# Recognition of a PRC-barrel domain by a helical minibinder

The target was a PRC-barrel domain protein from Methanohalophilus. Its binding site spanned several strands, the loops around them and a helix carrying a tryptophan beside a glutamate. The binder was a helical miniprotein of 66 residues.

Target sequence: MNGSAPKFLSASTIEKDKVEDLNGEDIGHIEELMIDLDFGTVAYAALSFKDKLFAVPWEALSLKEGEHRFVFHHDRSLLEESEGFDRDNWPLSNERKWLTDVYSKYGFAPYWEK

Starting binder sequence: SVEAQIRYQTKKFIKILKRNGLFGRPNVPKILHNFIMQFRNHISPSELPEYRRAAKRIIKEVLAEQ

A model of the two together, with the target as the first chain:
Amino acid sequence: MNGSAPKFLSASTIEKDKVEDLNGEDIGHIEELMIDLDFGTVAYAALSFKDKLFAVPWEALSLKEGEHRFVFHHDRSLLEESEGFDRDNWPLSNERKWLTDVYSKYGFAPYWEK
Amino acid sequence: SVEAQIRYQTKKFIKILKRNGLFGRPNVPKILHNFIMQFRNHISPSELPEYRRAAKRIIKEVLAEQ
Repeated sequence: MNGSAPKFLSASTIEKDKVEDLNGEDIGHIEELMIDLDFGTVAYAALSFKDKLFAVPWEALSLKEGEHRFVFHHDRSLLEESEGFDRDNWPLSNERKWLTDVYSKYGFAPYWEK
Repeated sequence: SVEAQIRYQTKKFIKILKRNGLFGRPNVPKILHNFIMQFRNHISPSELPEYRRAAKRIIKEVLAEQ
């Protein structure tokens, strides 16, 4: 249990799918997906918002029916009040505590605790 | 339709996996299933069984086409 850091593999998207908030307003796009190969799941999406990247659990997004867009199911203030990161300075991939805090912020149970 | 969206997103995610050299892995079907089912928090409880069935079926169909 201890001593095993998560292994994430980054997966670039081709089209950088657009993301709207609950009011239908554009807030950014999906820059990359971080895939946890050990669990076979998307650990988080890197959402580009106001020129910064934010880690968002995949569960915080939904498909917009009939469109090639996602909906962000929280208030944008959650992003505005968060510390974003730059493309050049990604969070350390081996810090499960950090990702636990991300999931908790969004109100989701981490996938590795299922 | 929801099924059209599942099919579109499955094909899109397969493209992403192929681009990143991940498509040949044995756990690809699980990854696809988890990718699609992570949207379930936004599906009503009454619709979730049909969503789960559609996801399973469509992923199998799309993988067979590859």

All structures and binding outcomes described here were computed, and none was measured. Each round added mutations to the baseline, the best binder up to that point.

## Helix 2 and the target's tryptophan

Round 1 combined F35M, Q38H and H42K. Binder Phe35 lay against target Trp58, Gln38 hydrogen-bonded to target Thr41, Glu59 and the Val42 backbone, and His42 bonded to target His73 and the backbone of Glu59 and Leu61. Predicted binding was much weaker, and the starting design remained the baseline. The variant had no reliable bound arrangement, so disruption of these hydrogen bonds was only a possible cause.

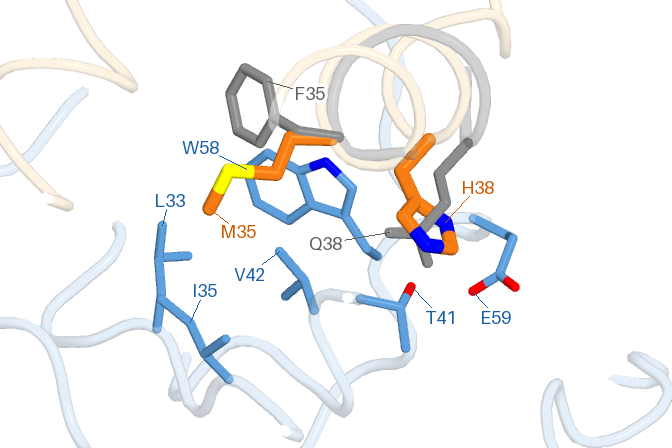
Q38H and F35M on the earlier pose, with old side chains in gray, new ones in orange, and target residues including Thr41, Trp58 and Glu59 in blue. The close-ups each come from a single predicted structure, whose polar contacts are dashed; the description keeps to bonds found in a majority of the models.

Round 2 introduced N27Q, F35L and Q38R. Binder Asn27 bonded to the backbone of target Leu37, while Phe35 and Gln38 both rested on target Trp58. The modelled interaction became much stronger, and all three mutations entered the baseline.

Binder Arg38 kept the bonds to target Thr41 and Val42, formed a salt bridge with Glu59, bonded to Tyr103 and lay against Tyr111. Binder Leu35 retained target Trp58 and added Val42, whereas Gln27 only grazed target Leu37. Arginine's reach and charge probably suited this acidic, tyrosine-lined patch, although its contribution was not isolated.

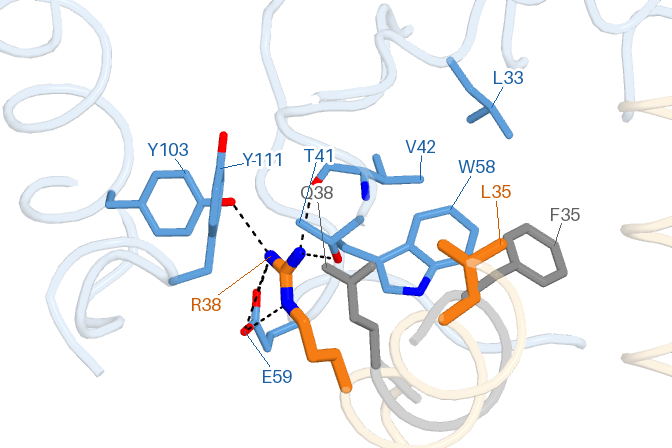
Q38R and F35L among target Thr41, Val42, Trp58, Glu59, Tyr103 and Tyr111.

## Polar contacts along helix 2 and its flanking loops

Round 3 exchanged basic residues through K30R and R40K. Binder Lys30 touched target Gly40, and Arg40 lay against target His73 while bonding to the backbone of Glu59 and Leu61. The pair was predicted to destabilize the complex greatly. Arg30 only brushed target Phe39, and binder Lys40 made no lasting contact. Charge alone was apparently insufficient, perhaps because lysine lacks arginine's flat, hydrogen-bonding guanidinium group.

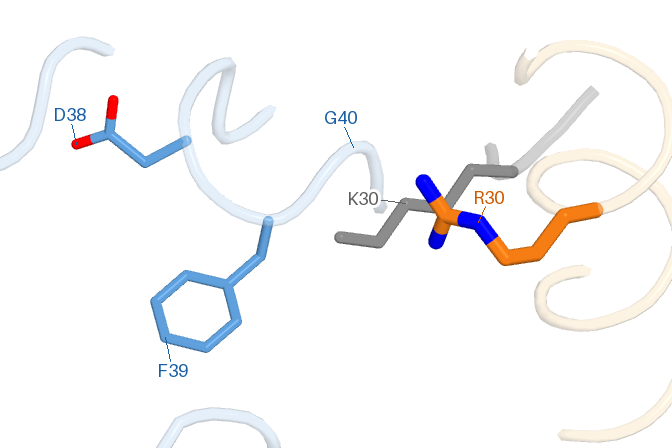
K30R beside target Asp38, Phe39 and Gly40.

In round 4, R25E changed a binder loop residue resting on target Leu37, and R38N changed the partner of target Glu59. Predicted binding fell sharply. Binder Glu25 still touched target Leu37, but Asn38 engaged only target Trp58. A short, neutral amide probably could not replace arginine's salt bridge or its reach to the tyrosines.

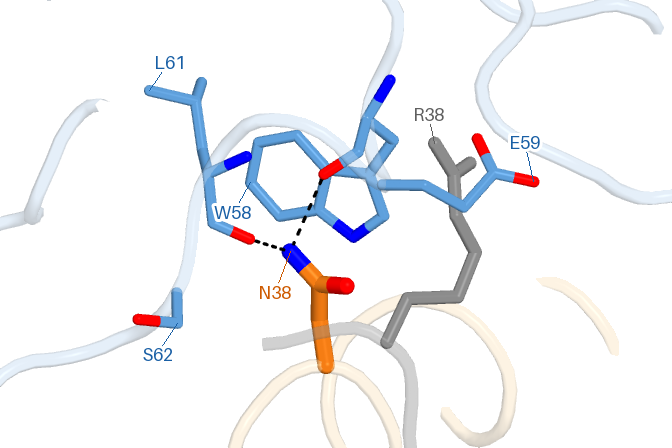
R38N near target Trp58, Glu59, Leu61 and Ser62, with the old binder laid onto the new pose.

Round 5 brought together N20Q, K30F and N34H. Binder Asn20 bonded to the backbone of target Ser12, Lys30 touched target Gly40, and Asn34 bonded to the target backbone at Phe39 and Gly40. The modelled interaction weakened greatly, leaving no dependable placement. Bonds to a backbone demand precise geometry, which the larger replacements for asparagine may have missed.

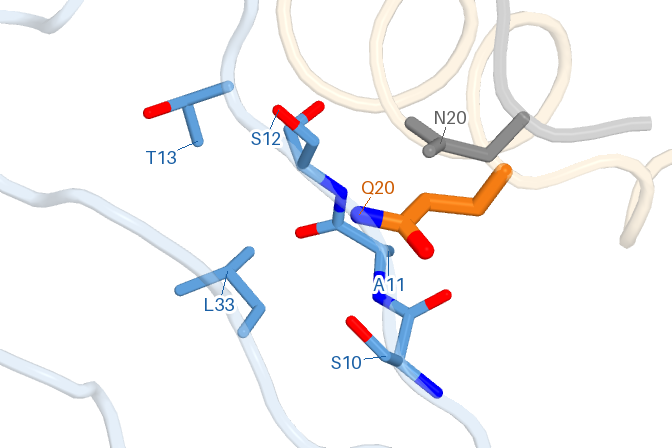
N20Q on the earlier pose, near target Ala11, Ser12 and Thr13.

Round 6 tested Q5T, F13Y and R40A. Binder Gln5 skimmed target Leu63 and Glu65, Phe13 met target Trp58, and Arg40 engaged target Glu59, Leu61 and His73. These mutations were predicted to diminish binding severely, and the new contacts could not be established. Alanine would remove arginine's side-chain interactions, while tyrosine might have put a hydroxyl in nonpolar surroundings.

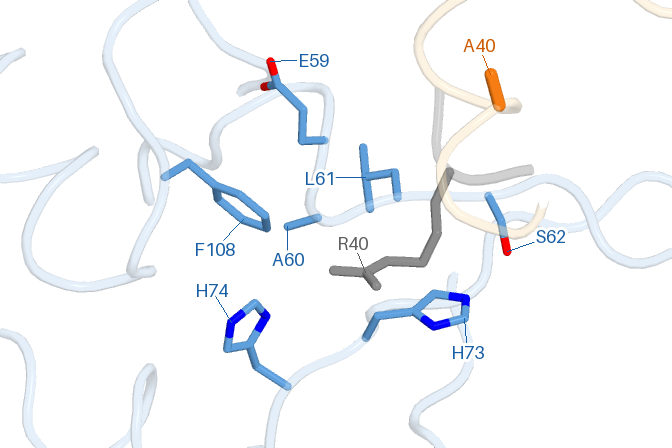
R40A on the earlier pose, near target Glu59, Leu61 and His73.

## Helix 1 and the loop that follows it

The mutations in round 7 were Y8L, K12R and N34L. Binder Tyr8 bonded to target His68, Lys12 formed a salt bridge with target Asp17, and both touched target Leu63. Binder Asn34 held the target backbone at Phe39 and Gly40. Predicted binding was far weaker, with no trustworthy pose. Neither leucine side chain could supply hydrogen bonds, which was a plausible cause.

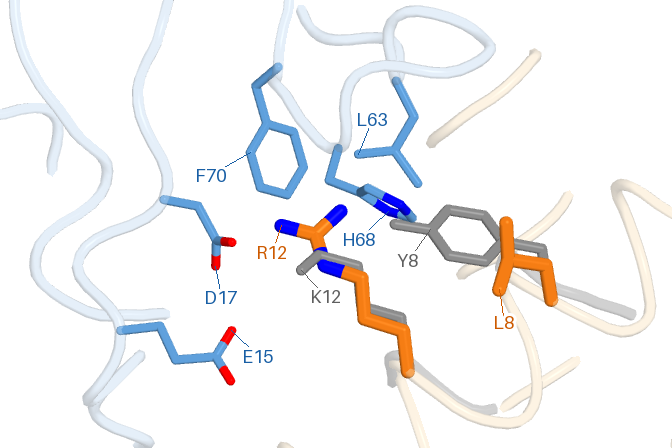
K12R and Y8L on the earlier pose, near target Asp17, Leu63 and His68.

Round 8 made the changes Q9A, L22F and R25I. Binder Gln9 lightly touched target Leu63, Leu22 grazed target Leu9, Ala11 and Ile35, and Arg25 rested on target Leu37. The set was predicted to destabilize the complex markedly. No convincing arrangement emerged, and the modest original contacts did not explain so large a loss.

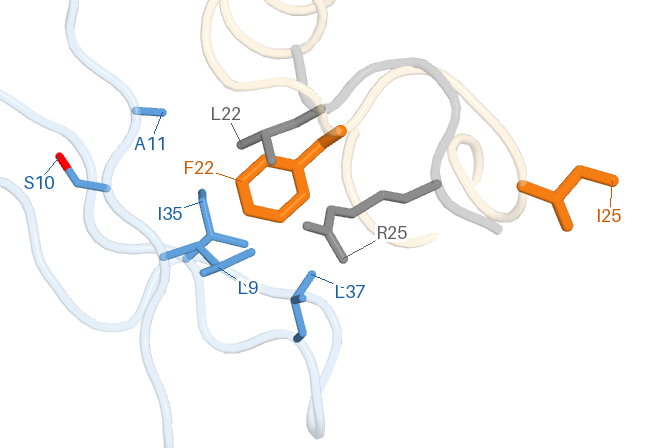
L22F and R25I on the earlier pose, near target Leu9, Ala11, Ile35 and Leu37.

Round 9 paired L22F, at the same loosely held binder position, with R38G, at the arginine spanning target Thr41, Glu59 and Tyr103. The modelled interaction was much weaker. Binder Phe22 settled against target Leu9, but Gly38 made only glancing contacts. Loss of the arginine network seemed the likeliest reason, even though binder Arg40 now formed a salt bridge with target Glu59.

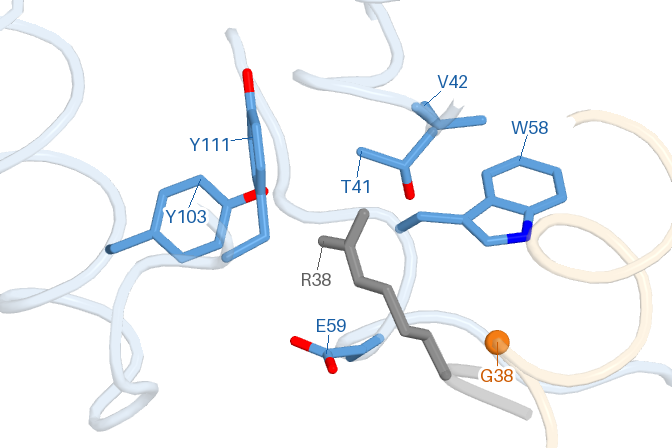
R38G among target Thr41, Trp58, Glu59, Tyr103 and Tyr111.

## The nonpolar patch around target Trp58 and Leu63

Round 10 combined R19F, L35M and F39Y. Binder Arg19 touched target Ile14, Leu35 met target Val42 and Trp58, and Phe39 nestled among target Trp58, Leu61, Ser62, Leu63 and Phe70. Predicted binding dropped steeply, and the binder shifted position.

Binder Phe19 kept target Ile14, but Met35 lost target Val42 and the backbone bond to Trp58, and Tyr39 retained only target Ser62. The added hydroxyl may have fitted poorly in this largely nonpolar patch, though methionine could also have driven the shift.

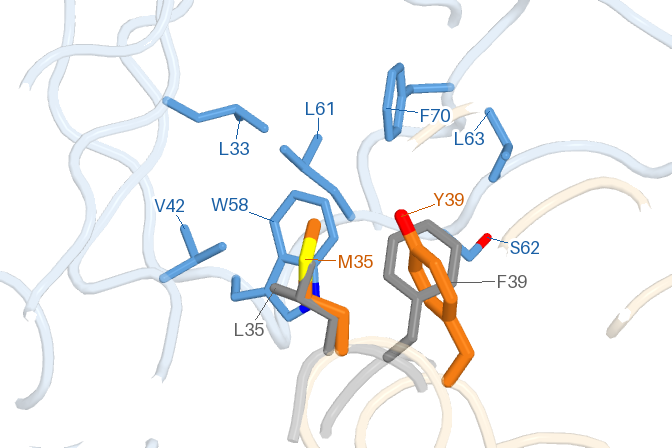
F39Y and L35M near target Val42, Trp58, Ser62, Leu63 and Phe70.

Round 11 introduced Q9Y, K15H and L35Y. Binder Gln9 brushed target Leu63, Lys15 formed a salt bridge with target Glu15, and Leu35 sat against target Val42 and Trp58. The combination was predicted to diminish binding greatly, and its placement was uncertain. Two tyrosines may have crowded the interface or buried their hydroxyls, while mostly neutral histidine would make a poor ionic partner.

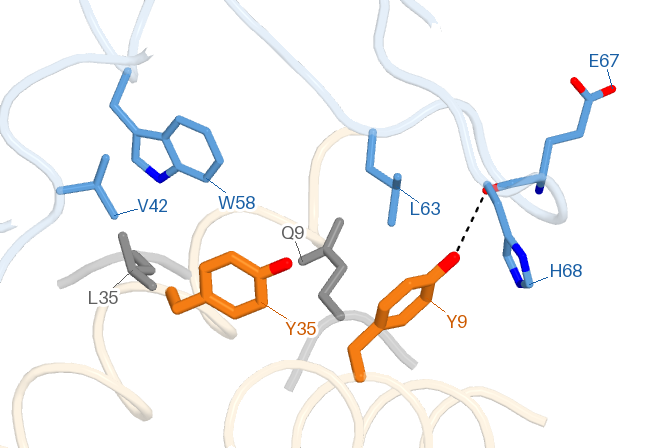
Q9Y and L35Y near target Val42, Trp58, Leu63 and His68.

In round 12 came F13M, K15I and F39Y. Both binder phenylalanines touched target Trp58, and Lys15 paired with target Glu15. The modelled interaction grew far weaker, with no reliable contacts to inspect. Isoleucine could not preserve the salt bridge, and the result was again compatible with an unwelcome hydroxyl at binder position 39.

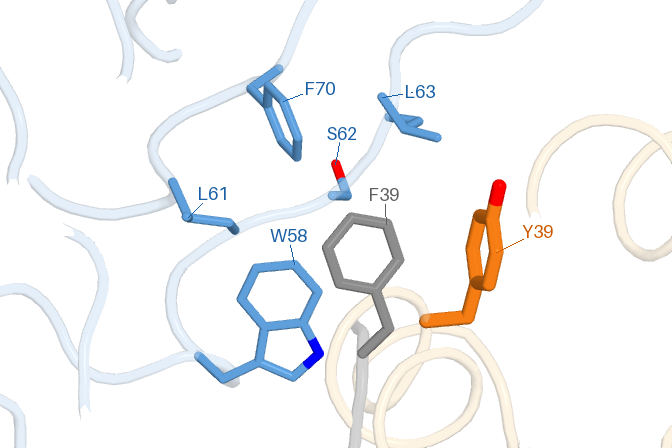
F39Y on the earlier pose, among target Trp58, Leu61, Ser62, Leu63 and Phe70.

## The contact faces of the two helices

Round 13 joined Y8L with I31V. Binder Tyr8 lay against target Leu63 and His68, bonding to the latter, and Ile31 covered target Gly40. Predicted binding was much weaker, and the model did not settle on a bound geometry. Both side chains became smaller, so reduced packing and the missing tyrosine hydroxyl were possible causes.

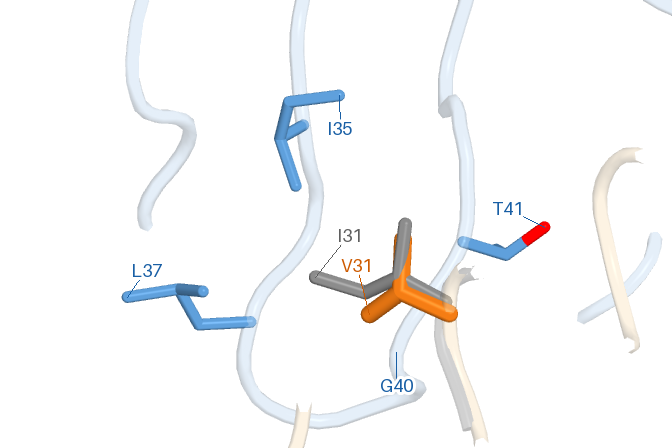
I31V on the earlier pose, near target Ile35, Leu37, Gly40 and Thr41.

Round 14 comprised I31V, L35I and R40K. Binder Ile31 met target Gly40, Leu35 met target Val42 and Trp58, and Arg40 engaged target His73 and nearby backbone. Although each exchange was conservative, together they were predicted to destabilize the complex severely. No credible pose resulted, suggesting that side-chain shape mattered even when charge and hydrophobic character were preserved.

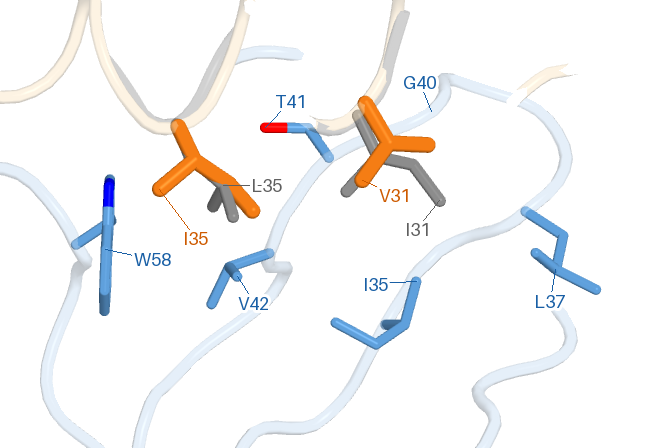
I31V and L35I on the earlier pose, near target Gly40, Val42 and Trp58.

Round 15 applied Y8N to the binder's partner for target His68, and Q27F to a residue just reaching target Leu37. The modelled interaction weakened sharply, and the binder could not be placed with confidence. Asparagine may have been too short to substitute for tyrosine, although an exposed phenylalanine could also have contributed.

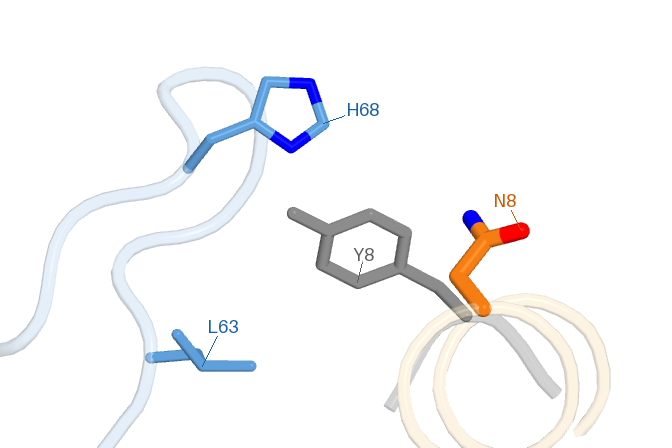
Y8N on the earlier pose, beside target Leu63 and His68.

## The two ends of helix 2

Round 16 tried L35E and R38W. Binder Leu35 lay on target Val42 and Trp58, close to the salt bridge between Arg38 and target Glu59. Predicted binding was far weaker, with the new contacts unresolved. Glutamate would bring a charge to a nonpolar surface, and tryptophan could not maintain the ion pair, so either might have been responsible.

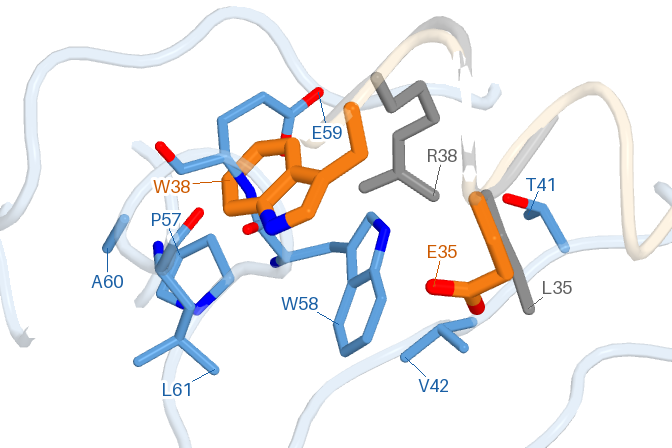
R38W and L35E on the earlier pose, near target Thr41, Val42, Trp58 and Glu59.

Round 17 combined Q27P, K30Q and R38E. Binder Gln27 skimmed target Leu37, Lys30 touched target Gly40, and Arg38 paired with target Glu59. The mutations were predicted to diminish binding heavily, and no dependable complex emerged. Repulsion between binder Glu38 and target Glu59 was a likely factor, though its effect could not be separated from the other changes.

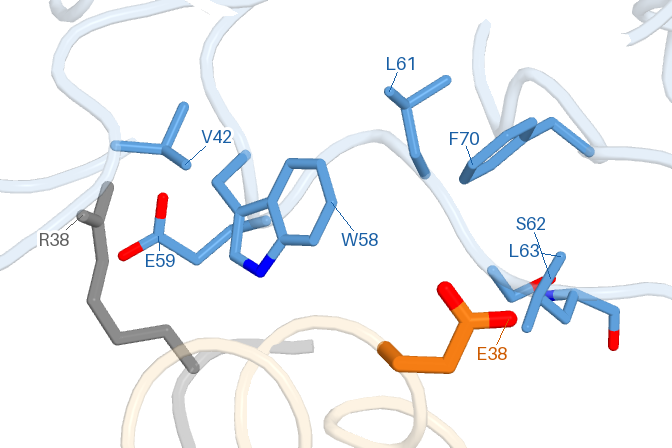
R38E on the earlier pose, near target Val42, Trp58 and Glu59.

Round 18 altered the loops flanking helix 2 with R25L and F39P. Binder Arg25 rested on target Leu37, and Phe39 contacted target Trp58, Leu61, Ser62, Leu63 and Phe70. The pair was predicted to boost binding, and both mutations joined the baseline.

Binder Leu25 kept target Leu37, and Pro39 lay against target Trp58 and Leu63. Binder Lys30 and Ile31 gained bonds to the target backbone at Phe39 and Gly40, respectively, and Ile31 also reached target Ile35. Helix 1 gave up some packing on target Leu33 and Leu63. Leucine may have better matched its nonpolar neighbour, while proline may have stiffened the loop and helped seat helix 2, but neither was tested alone.

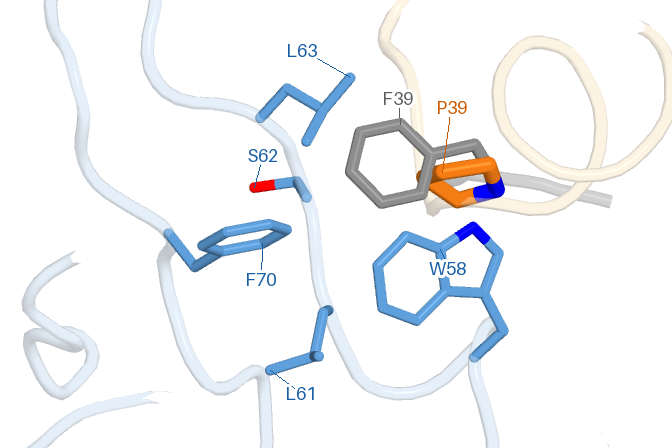
F39P among target Trp58, Leu61, Ser62, Leu63 and Phe70.

## The interface as a whole

The best design was that of round 18, carrying R25L, N27Q, F35L, Q38R and F39P. Its interface was modelled with confidence, and its predicted binding was much stronger than that of the starting design.

Final binder sequence: SVEAQIRYQTKKFIKILKRNGLFGLPQVPKILHNLIMRPRNHISPSELPEYRRAAKRIIKEVLAEQ

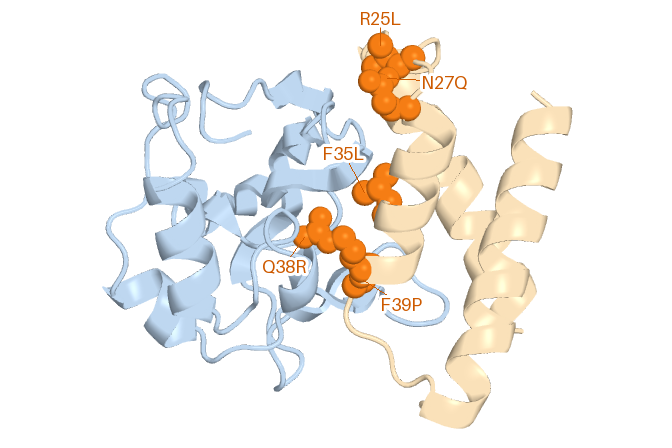
The final complex, with the target in pale blue, the binder in pale orange and side chains that differ from the start as orange spheres.

The predictions favored a binder that covered target Trp58 with nonpolar side chains and surrounded it with well-placed polar contacts. At binder position 38 they favored a long, positive arginine reaching target Thr41, Glu59 and Tyr103. Leucine suited position 35, with Phe13 and Pro39 completing the cover and Leu25 meeting target Leu37. The best design also retained binder Ile31 and Asn34 against target Gly40, Arg40 beside target His73, Tyr8 on target His68, and Lys12 paired with target Asp17.

The predictions disfavored variants that replaced binder Arg38 with a neutral or acidic residue, shortened Tyr8 or Arg40, put tyrosine at position 39, or exchanged Leu35 for methionine, isoleucine, tyrosine or glutamate. Because every round changed several residues, these preferences were inferred from combinations and were not established one position at a time.